A nanobody against a Flavobacterium DUF1810 protein

The target is a DUF1810 domain-containing protein from Flavobacterium, with the sequence: MHSNIALEKYLQAQENTYLQALSEIKAGKKQSHWIWFIFPTIASRFAPTEYNIKYALQSKQEAIDYLNHPILGQRLIEVTTELFKSPTTNIQDIFPKPDIKKIKACMTLFYKIAPEIDMFQKVIIKYFLAEFDQTTMQLVDNL

The starting binder is a nanobody, numbered sequentially along its chain: EVQLVESGGGLVQAGGSLRLSCVASGITIDDLLLAWYRQPPGNERDWVATIYKDKTAYADSVKGRFTVSRDNAKNTLYLQMNSLEPEDTATYYCWDVNNDIWGQGTLVTVSS

Structure prediction before any mutation:
């Protein structure tokens, strides 16, 4: 299995934080800081702050590589599945407002590149009334 | 326990109309997020429509032709399908998103 060097930053950031992020989502409330590298978004979607730049996926192909990565892809599907299972239908119960936009953008990105994985769309349906992030849709088509 | 039962499917000519029903038992639908999906023969399930209280959303392929609605007194979700096309041929499922429960499906066949 080829390791993508651009993706090593996600593995490093997740080394000590993935299990905590998963646990917080299972408990129904984000309590610590992990949104950028657990739910990555496409480049240029958000303001160019340090962490938004550092953990942005630079292209459609890089998002495909992320999802196909044997660790990162499995983790994304797992954490998305646990988010979907939450007993609330109100995403504000789980995430603060800035993170909510990142969830929507992340789910839109990965649905766009892998529509056969229905969990990304299910999250959009459940928490966003089937409204996709149109800015992410446009960015993926242009990158 | 909680069950969803779809009905109203059948054979219809292109340009025709059908109304699908999804009757819930074991739970009241008043506060549920409910959806219709369809599975064309040999293909994956596709999202069709969603309703939550007074808010609705539709897939682009059905906008203007399909209407989702609910009758809380009858504990029933509806899908009104107008101007049917052969591409609408599928098994249609209702989905209780809150509880992640699916109905058994009802087959709609649209002939040309």
């Amino acid at each position: 299995m080829h390791s993508n060097i651009a993706l090593e930053k996600y593995l490093q950031a997740q080394e000590n934080t993935y299990l905590q992020a998963l646990s917080e989502i299972k408990a129904g409330k984000k309590q610590s800081h992990w949104i950028w590298f657990i739910f990555p978004t496409i480049a240029s979607r958000f303001a160019p702050t340090e962490y938004n730049i550092k953990y942005a996926l630079q292209s459609k192909q890089e998002a495909i590589d992320y999802l196909n990565h044997p660790i990162l892809g499995q983790r994304l599907i797992e954490v998305t599945t646990e988010l979907f299972k939450s007993p609330t239908t109100n995403i504000q119960d789980i995430f603060p407002k800035p993170d909510i936009k990142k969830i929507k953008a992340c789910m839109t990105l990965f649905y766009k590149i892998a529509p056969e994985i229905d969990m990304f769309q299910k999250v959009i349906i459940k928490y966003f009334l089937a409204e996709f992030d149109q800015t992410t849709m446009q960015l993926v088509d242009n990158l | 326990e909680v069950q969803l039962v779809e009905s109203g499917g059948g054979l219809v000519q292109a340009g025709g109309s059908l109304r699908l029903s999804c009757v819930a038992s074991g739970i009241t639908i008043d506060d549920l997020l409910l959806a219709w999906y369809r599975q064309p023969p040999g293909n994956e399930r596709d999202w069709v429509a969603t309703i939550y209280k007074d808010k609705t959303a539709y897939a682009d392929s059905v906008k203007g032709r399909f209407t989702v609605s609910r009758d809380n007194a009858k504990n029933t979700l509806y899908l009104q399908m107008n101007s049917l096309e052969p591409e609408d041929t599928a098994t249609y499922y209702c989905w209780d998103v809150n509880n992640d429960i699916w109905g058994q499906g009802t087959l709609v066949t649209v002939s040309s």

The site comprises the target's helical residues F84, Q121, K122, I125 and K126 and its loop residues T89, L129, A130 and F132. In the binder's CDR3, W95 lies against the target's F84, K122 and I125, V97 against F84 and K126, and D100 against F84. L33 in CDR1 meets target K126, while K55 and A57 in CDR2 meet L129. The framework residues Y37 and W47 rest on target I125, with W47 also reaching A130. All structures and effects on binding here are computed, not measured.

The first step combines A to L at position 57, N to T at position 98 and D to M at position 100. One would expect this variant to bind far more weakly than the starting design. The binder's A57 and D100 had rested on target L129 and F84, and N98 had grazed T89. The variant has no reliable modelled placement, so the contacts cannot say which mutation is responsible.

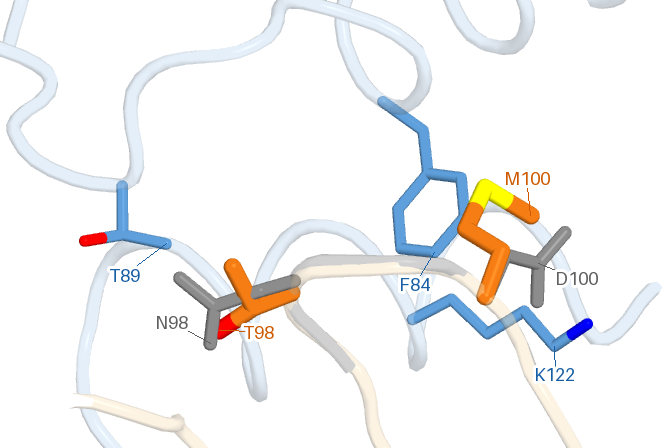
D to M at position 100 and N to T at position 98, laid onto the earlier pose near target F84, T89 and K122, with old side chains gray, new ones orange and target residues blue. These views use one predicted model apiece and draw its polar contacts as dashes; the text follows the consensus of the predictions, so the two can differ.

Next, W to L at position 95 makes predicted binding much weaker. No dependable pose remains. Leucine is still hydrophobic, but probably lacks the breadth with which the indole ring spans the target's F84, K122 and I125.

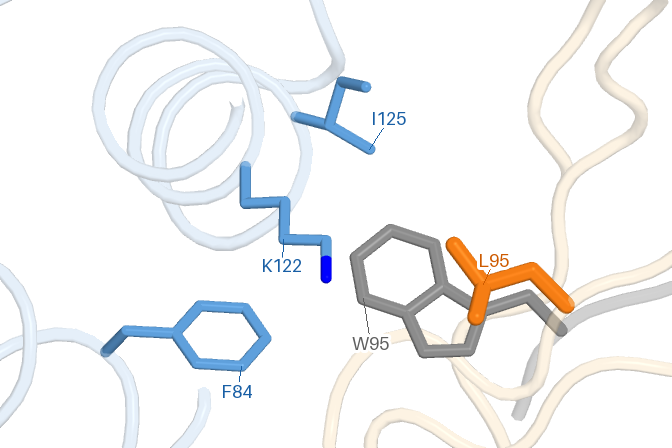
W to L at position 95, with target F84, K122 and I125.

The variant with W to D at position 95 is predicted to bind far less tightly than the starting design. Its placement is uncertain. Aspartate might in principle pair with target K122, but it gives up the ring and would bring a charge beside the nonpolar F84 and I125.

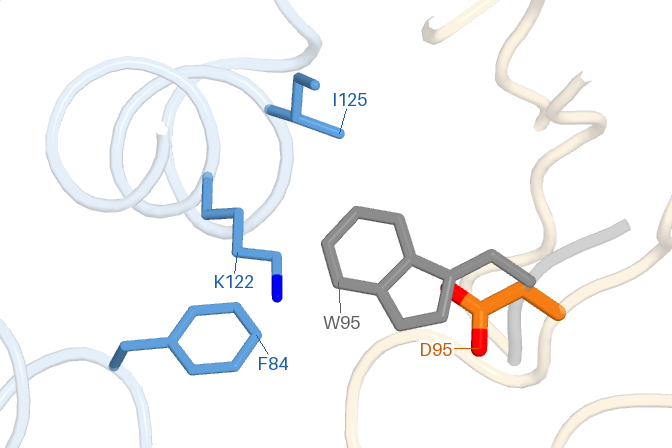
W to D at position 95, with target F84, K122 and I125.

Introduced together, L to A at position 33 and W to F at position 95 are a large setback for predicted binding. Both shrink side chains that touched the target, one at K126 and the other at F84, K122 and I125. No convincing complex emerges, and the pairing leaves open whether phenylalanine alone could serve.

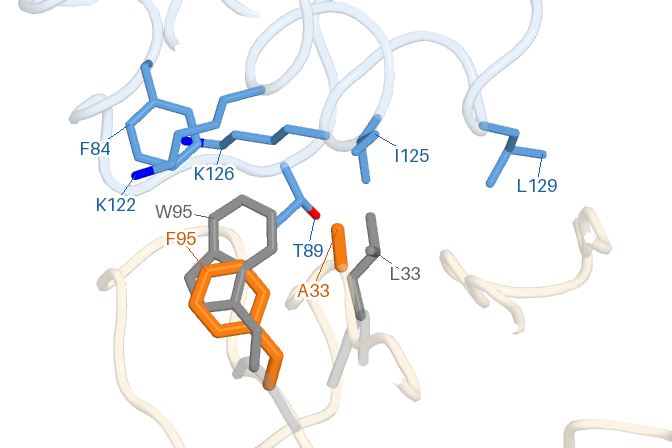
W to F at position 95 and L to A at position 33, with target F84, T89, K122, I125, K126 and L129.

With Y to F at position 52, V to D at position 97 and D to E at position 100, one would expect much weaker binding. The binder's Y52 had only brushed target L129, whereas V97 and D100 both lay on F84. An added carboxylate may suit that ring poorly despite the lysines nearby, but without a trustworthy pose this is conjecture.

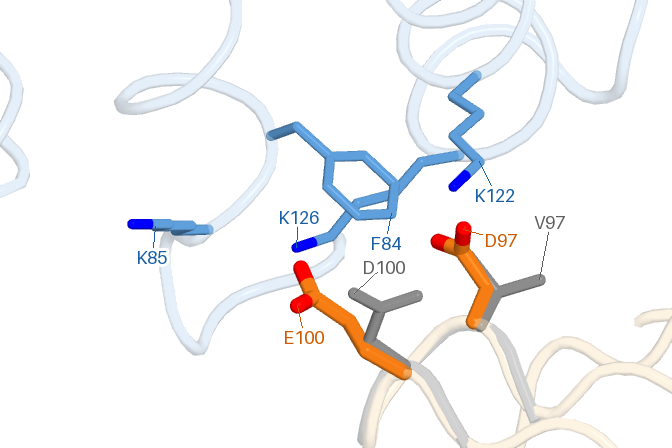
V to D at position 97 and D to E at position 100, laid onto the earlier pose near target F84, K85, K122 and K126.

T to R at position 50, in CDR2, makes computed binding far weaker. The threonine made only glancing contact with target I125, and the arginine variant finds no settled position. A long, charged side chain is plausibly hard to accommodate on this nonpolar patch.

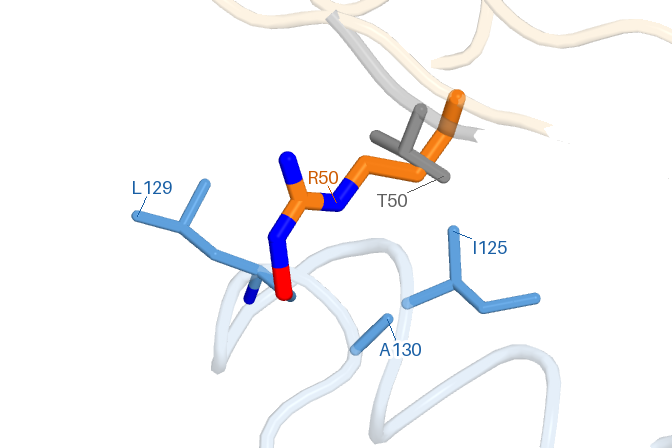
T to R at position 50, with target I125, L129 and A130.

The variant with W to I at position 95 is modelled as binding much less tightly than the starting design. It too lacks a credible pose. As with leucine, a compact aliphatic group seems unable to replace the broad ring across the target's F84, K122 and I125.

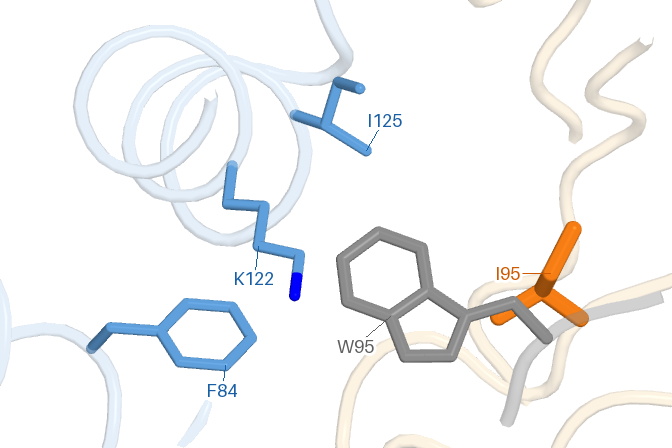
W to I at position 95, with target F84, K122 and I125.

Applied together, Y to W at position 52, V to A at position 97 and D to E at position 100 are a major setback for predicted binding. They enlarge a ring near target L129, trim the side chain on F84 and K126, and lengthen the acid on F84. The binder cannot be placed with confidence, and the effects cannot be separated.

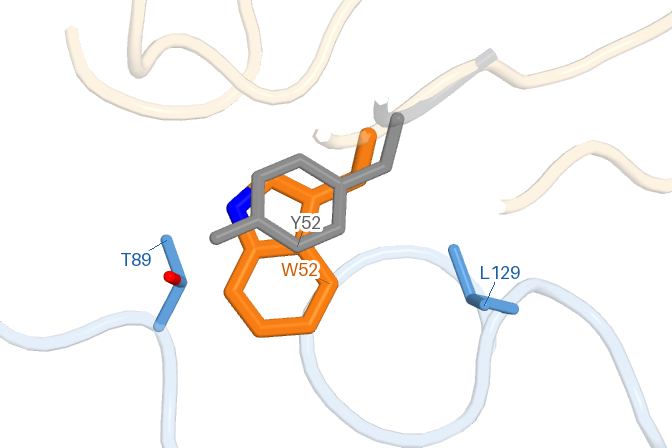
Y to W at position 52, with target T89 and L129.

The following step joins T to A at position 28, L to I at position 33 and N to T at position 98. One would expect tighter binding than that of the starting design. The binder's I33 keeps the contact with target K126 and adds T89, on which T98 now also rests. Elsewhere, binder Y52 settles on L129 and V97 reaches I125. Position 28 has no lasting contact before or after. Closer packing around target T89 may explain the gain, though no single mutation can be credited. All three are carried forward in the best design so far.

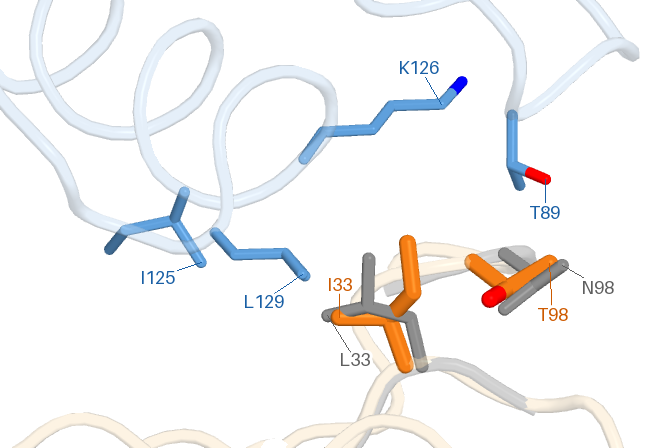
L to I at position 33 and N to T at position 98, with target T89, I125, K126 and L129.

On that background, I to V at position 33 and T to P at position 50 make predicted binding stronger. The binder's V33 keeps target T89 but releases K126. P50 packs against L129 and A130, where threonine had only skimmed I125 and A130, and its compact nonpolar ring appears to suit this loop. In the framework, D46 gains a hydrogen bond to target Q121 and W47 reaches F132, while Y37 leaves I125 and both Y52 and K55 lose their packing on L129. This suggests that the binder reseats slightly. Both mutations are kept.

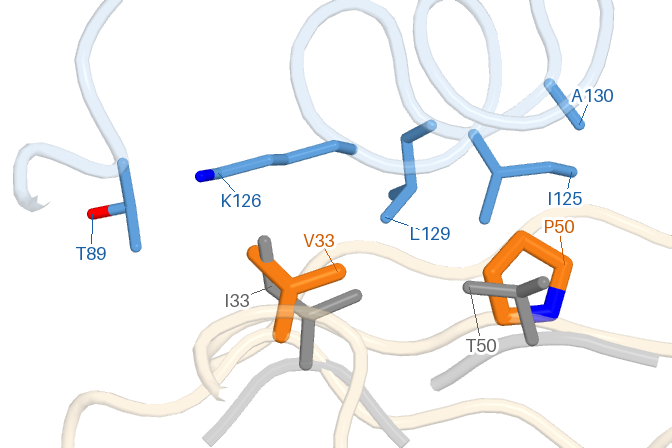
I to V at position 33 and T to P at position 50, with target T89, I125, K126, L129 and A130.

The variant with P to Y at position 50 is predicted to bind far less tightly than the best design so far. Tyrosine retains target L129 and A130 and adds I125. However, binder D46 loses its hydrogen bond to Q121, W47 leaves F132, and a salt bridge that the best design so far makes between binder D100 and target K122 breaks. The bulky ring probably props the surfaces apart, gaining local contact at the expense of the wider interface.

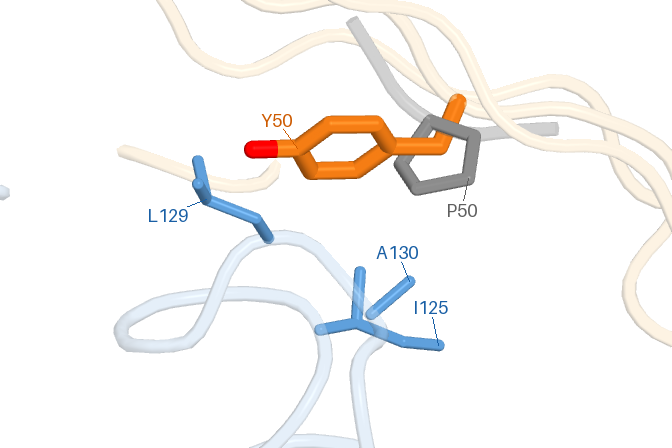
P to Y at position 50, with target I125, L129 and A130.

Introduced into the best design so far, T to F at position 56 is roughly neutral for computed binding. Either side chain only grazes target L129, so the position seems peripheral. Binder Y52 regains its packing on L129 without evident benefit, and the threonine stays.

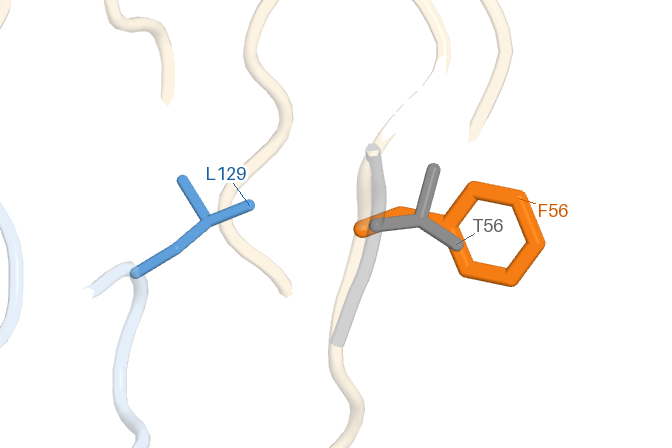
T to F at position 56, with target L129.

With P to T at position 50, Y to K at position 52 and T to N at position 98, one would expect weaker binding than that of the best design so far. The binder's K52 forms a hydrogen bond to the backbone of target T89, and N98 lies against T89 as threonine did. T50 touches I125 and L129 but not A130. Binder Y37 returns to I125, and K55 and A57 pack on L129, while the hydrogen bonds from Y37 and D46 to target Q121 disappear along with the contact of W47 with F132. This resembles the earlier seating and points to the loss of proline, without isolating it.

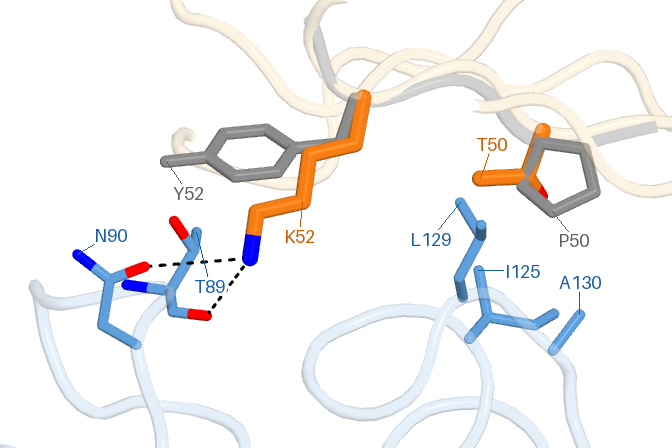
P to T at position 50 and Y to K at position 52, with target T89, N90, I125, L129 and A130.

Together, I to D at position 51 and D to L at position 100 make predicted binding much weaker. The binder's L100 still lies on target F84 but cannot form the salt bridge with K122, and W95 loses I125. Position 51 scarcely reaches target L129 in either form. It usually faces a nanobody's core, so a charge there may also unsettle CDR2.

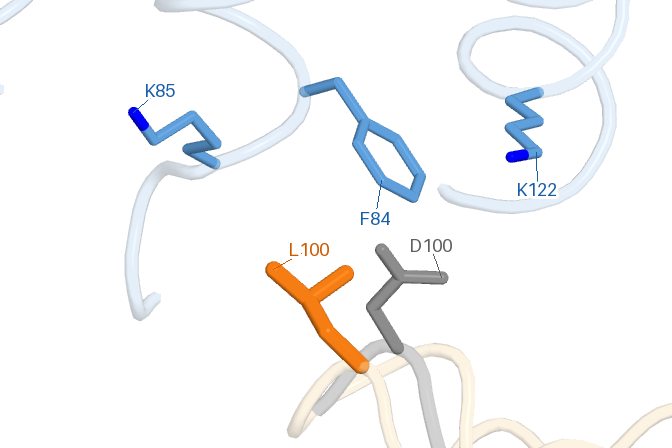
D to L at position 100, with target F84, K85 and K122.

The variant with D to E at position 100 is modelled as binding less tightly than the best design so far. Glutamate keeps the charge and the contact with target F84, yet the salt bridge to K122 is lost and binder W95 again slips off I125. One extra methylene apparently misplaces the carboxylate, so length matters as well as charge.

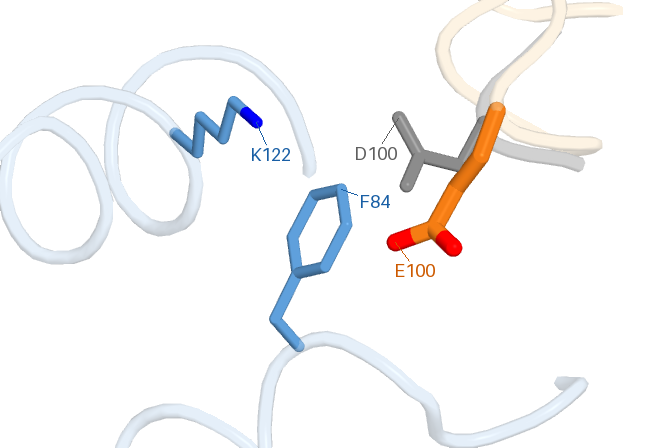
D to E at position 100, with target F84 and K122.

Introduced alone, T to N at position 98 is an improvement for predicted binding. The restored asparagine forms a hydrogen bond to target T89, where threonine only packed. Binder Y52 moves onto T89 as V33 leaves it, and V97 gives up I125. Asparagine made no such bond in the starting design or alongside T50 and K52, so its value seems to depend on its surroundings. The mutation is carried forward.

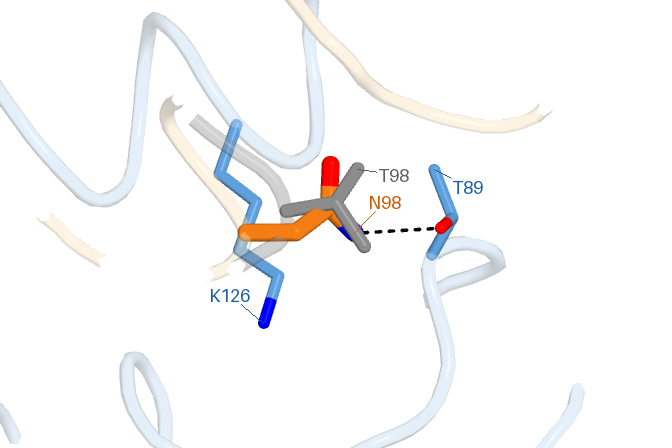
T to N at position 98, with target T89 and K126.

With Y to K at position 52 and W to V at position 95, one would expect weaker binding than that of the best design so far. The binder's K52 makes hydrogen bonds to target T89, including its backbone, and to N90, but V95 holds none of the tryptophan's contacts with F84, K122 and I125. Binder N98 loses its bond to T89 and Y37 its packing on Q121, while V33, A57 and V97 pick up T89, L129 and I125 respectively. The new contacts probably cannot make up for the missing indole, although lysine is never tested alone.

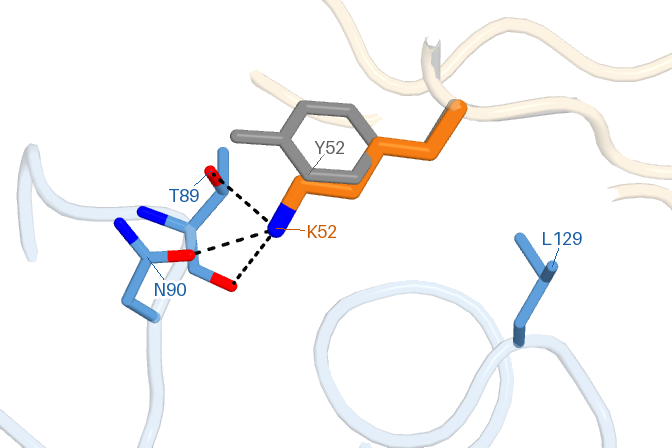
Y to K at position 52, with target T89, N90 and L129.

The best design overall carries T to A at position 28, L to V at position 33 and T to P at position 50. It has a confidently modelled interface and is predicted to bind far better than the starting design. Its sequence is: EVQLVESGGGLVQAGGSLRLSCVASGIAIDDLVLAWYRQPPGNERDWVAPIYKDKTAYADSVKGRFTVSRDNAKNTLYLQMNSLEPEDTATYYCWDVNNDIWGQGTLVTVSS

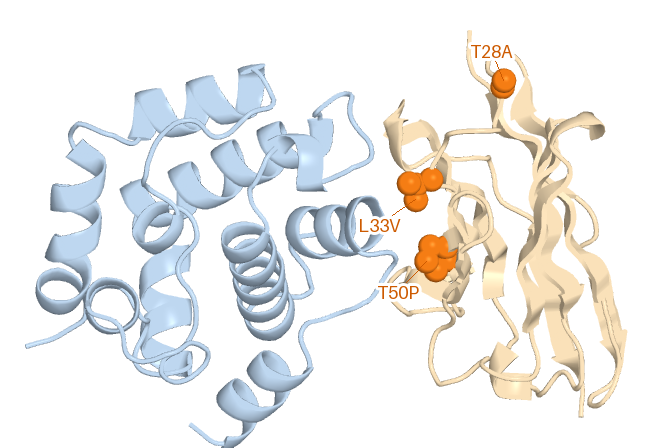
The final complex, with the target pale blue, the binder pale orange and side chains that differ from the start as orange spheres.

For this target, the predictions favor a broad nonpolar center bordered by well-placed polar groups. The binder's W95 covers target F84, K122 and I125, with V97 beside it on F84 and K126. A compact proline at position 50 fits against target I125, L129 and A130, while framework W47 spans Q121, I125, A130 and F132. Around this center, binder Y37 and D46 form hydrogen bonds to target Q121, the short acid D100 pairs with K122, and N98 bonds to T89 as Y52 packs against it. The predictions disfavor smaller side chains at binder position 95, large ones at position 50 and even a slightly longer acid at position 100. Added contacts from CDR2 appear to be worth little when they come at the cost of the framework's hold on target Q121 and F132.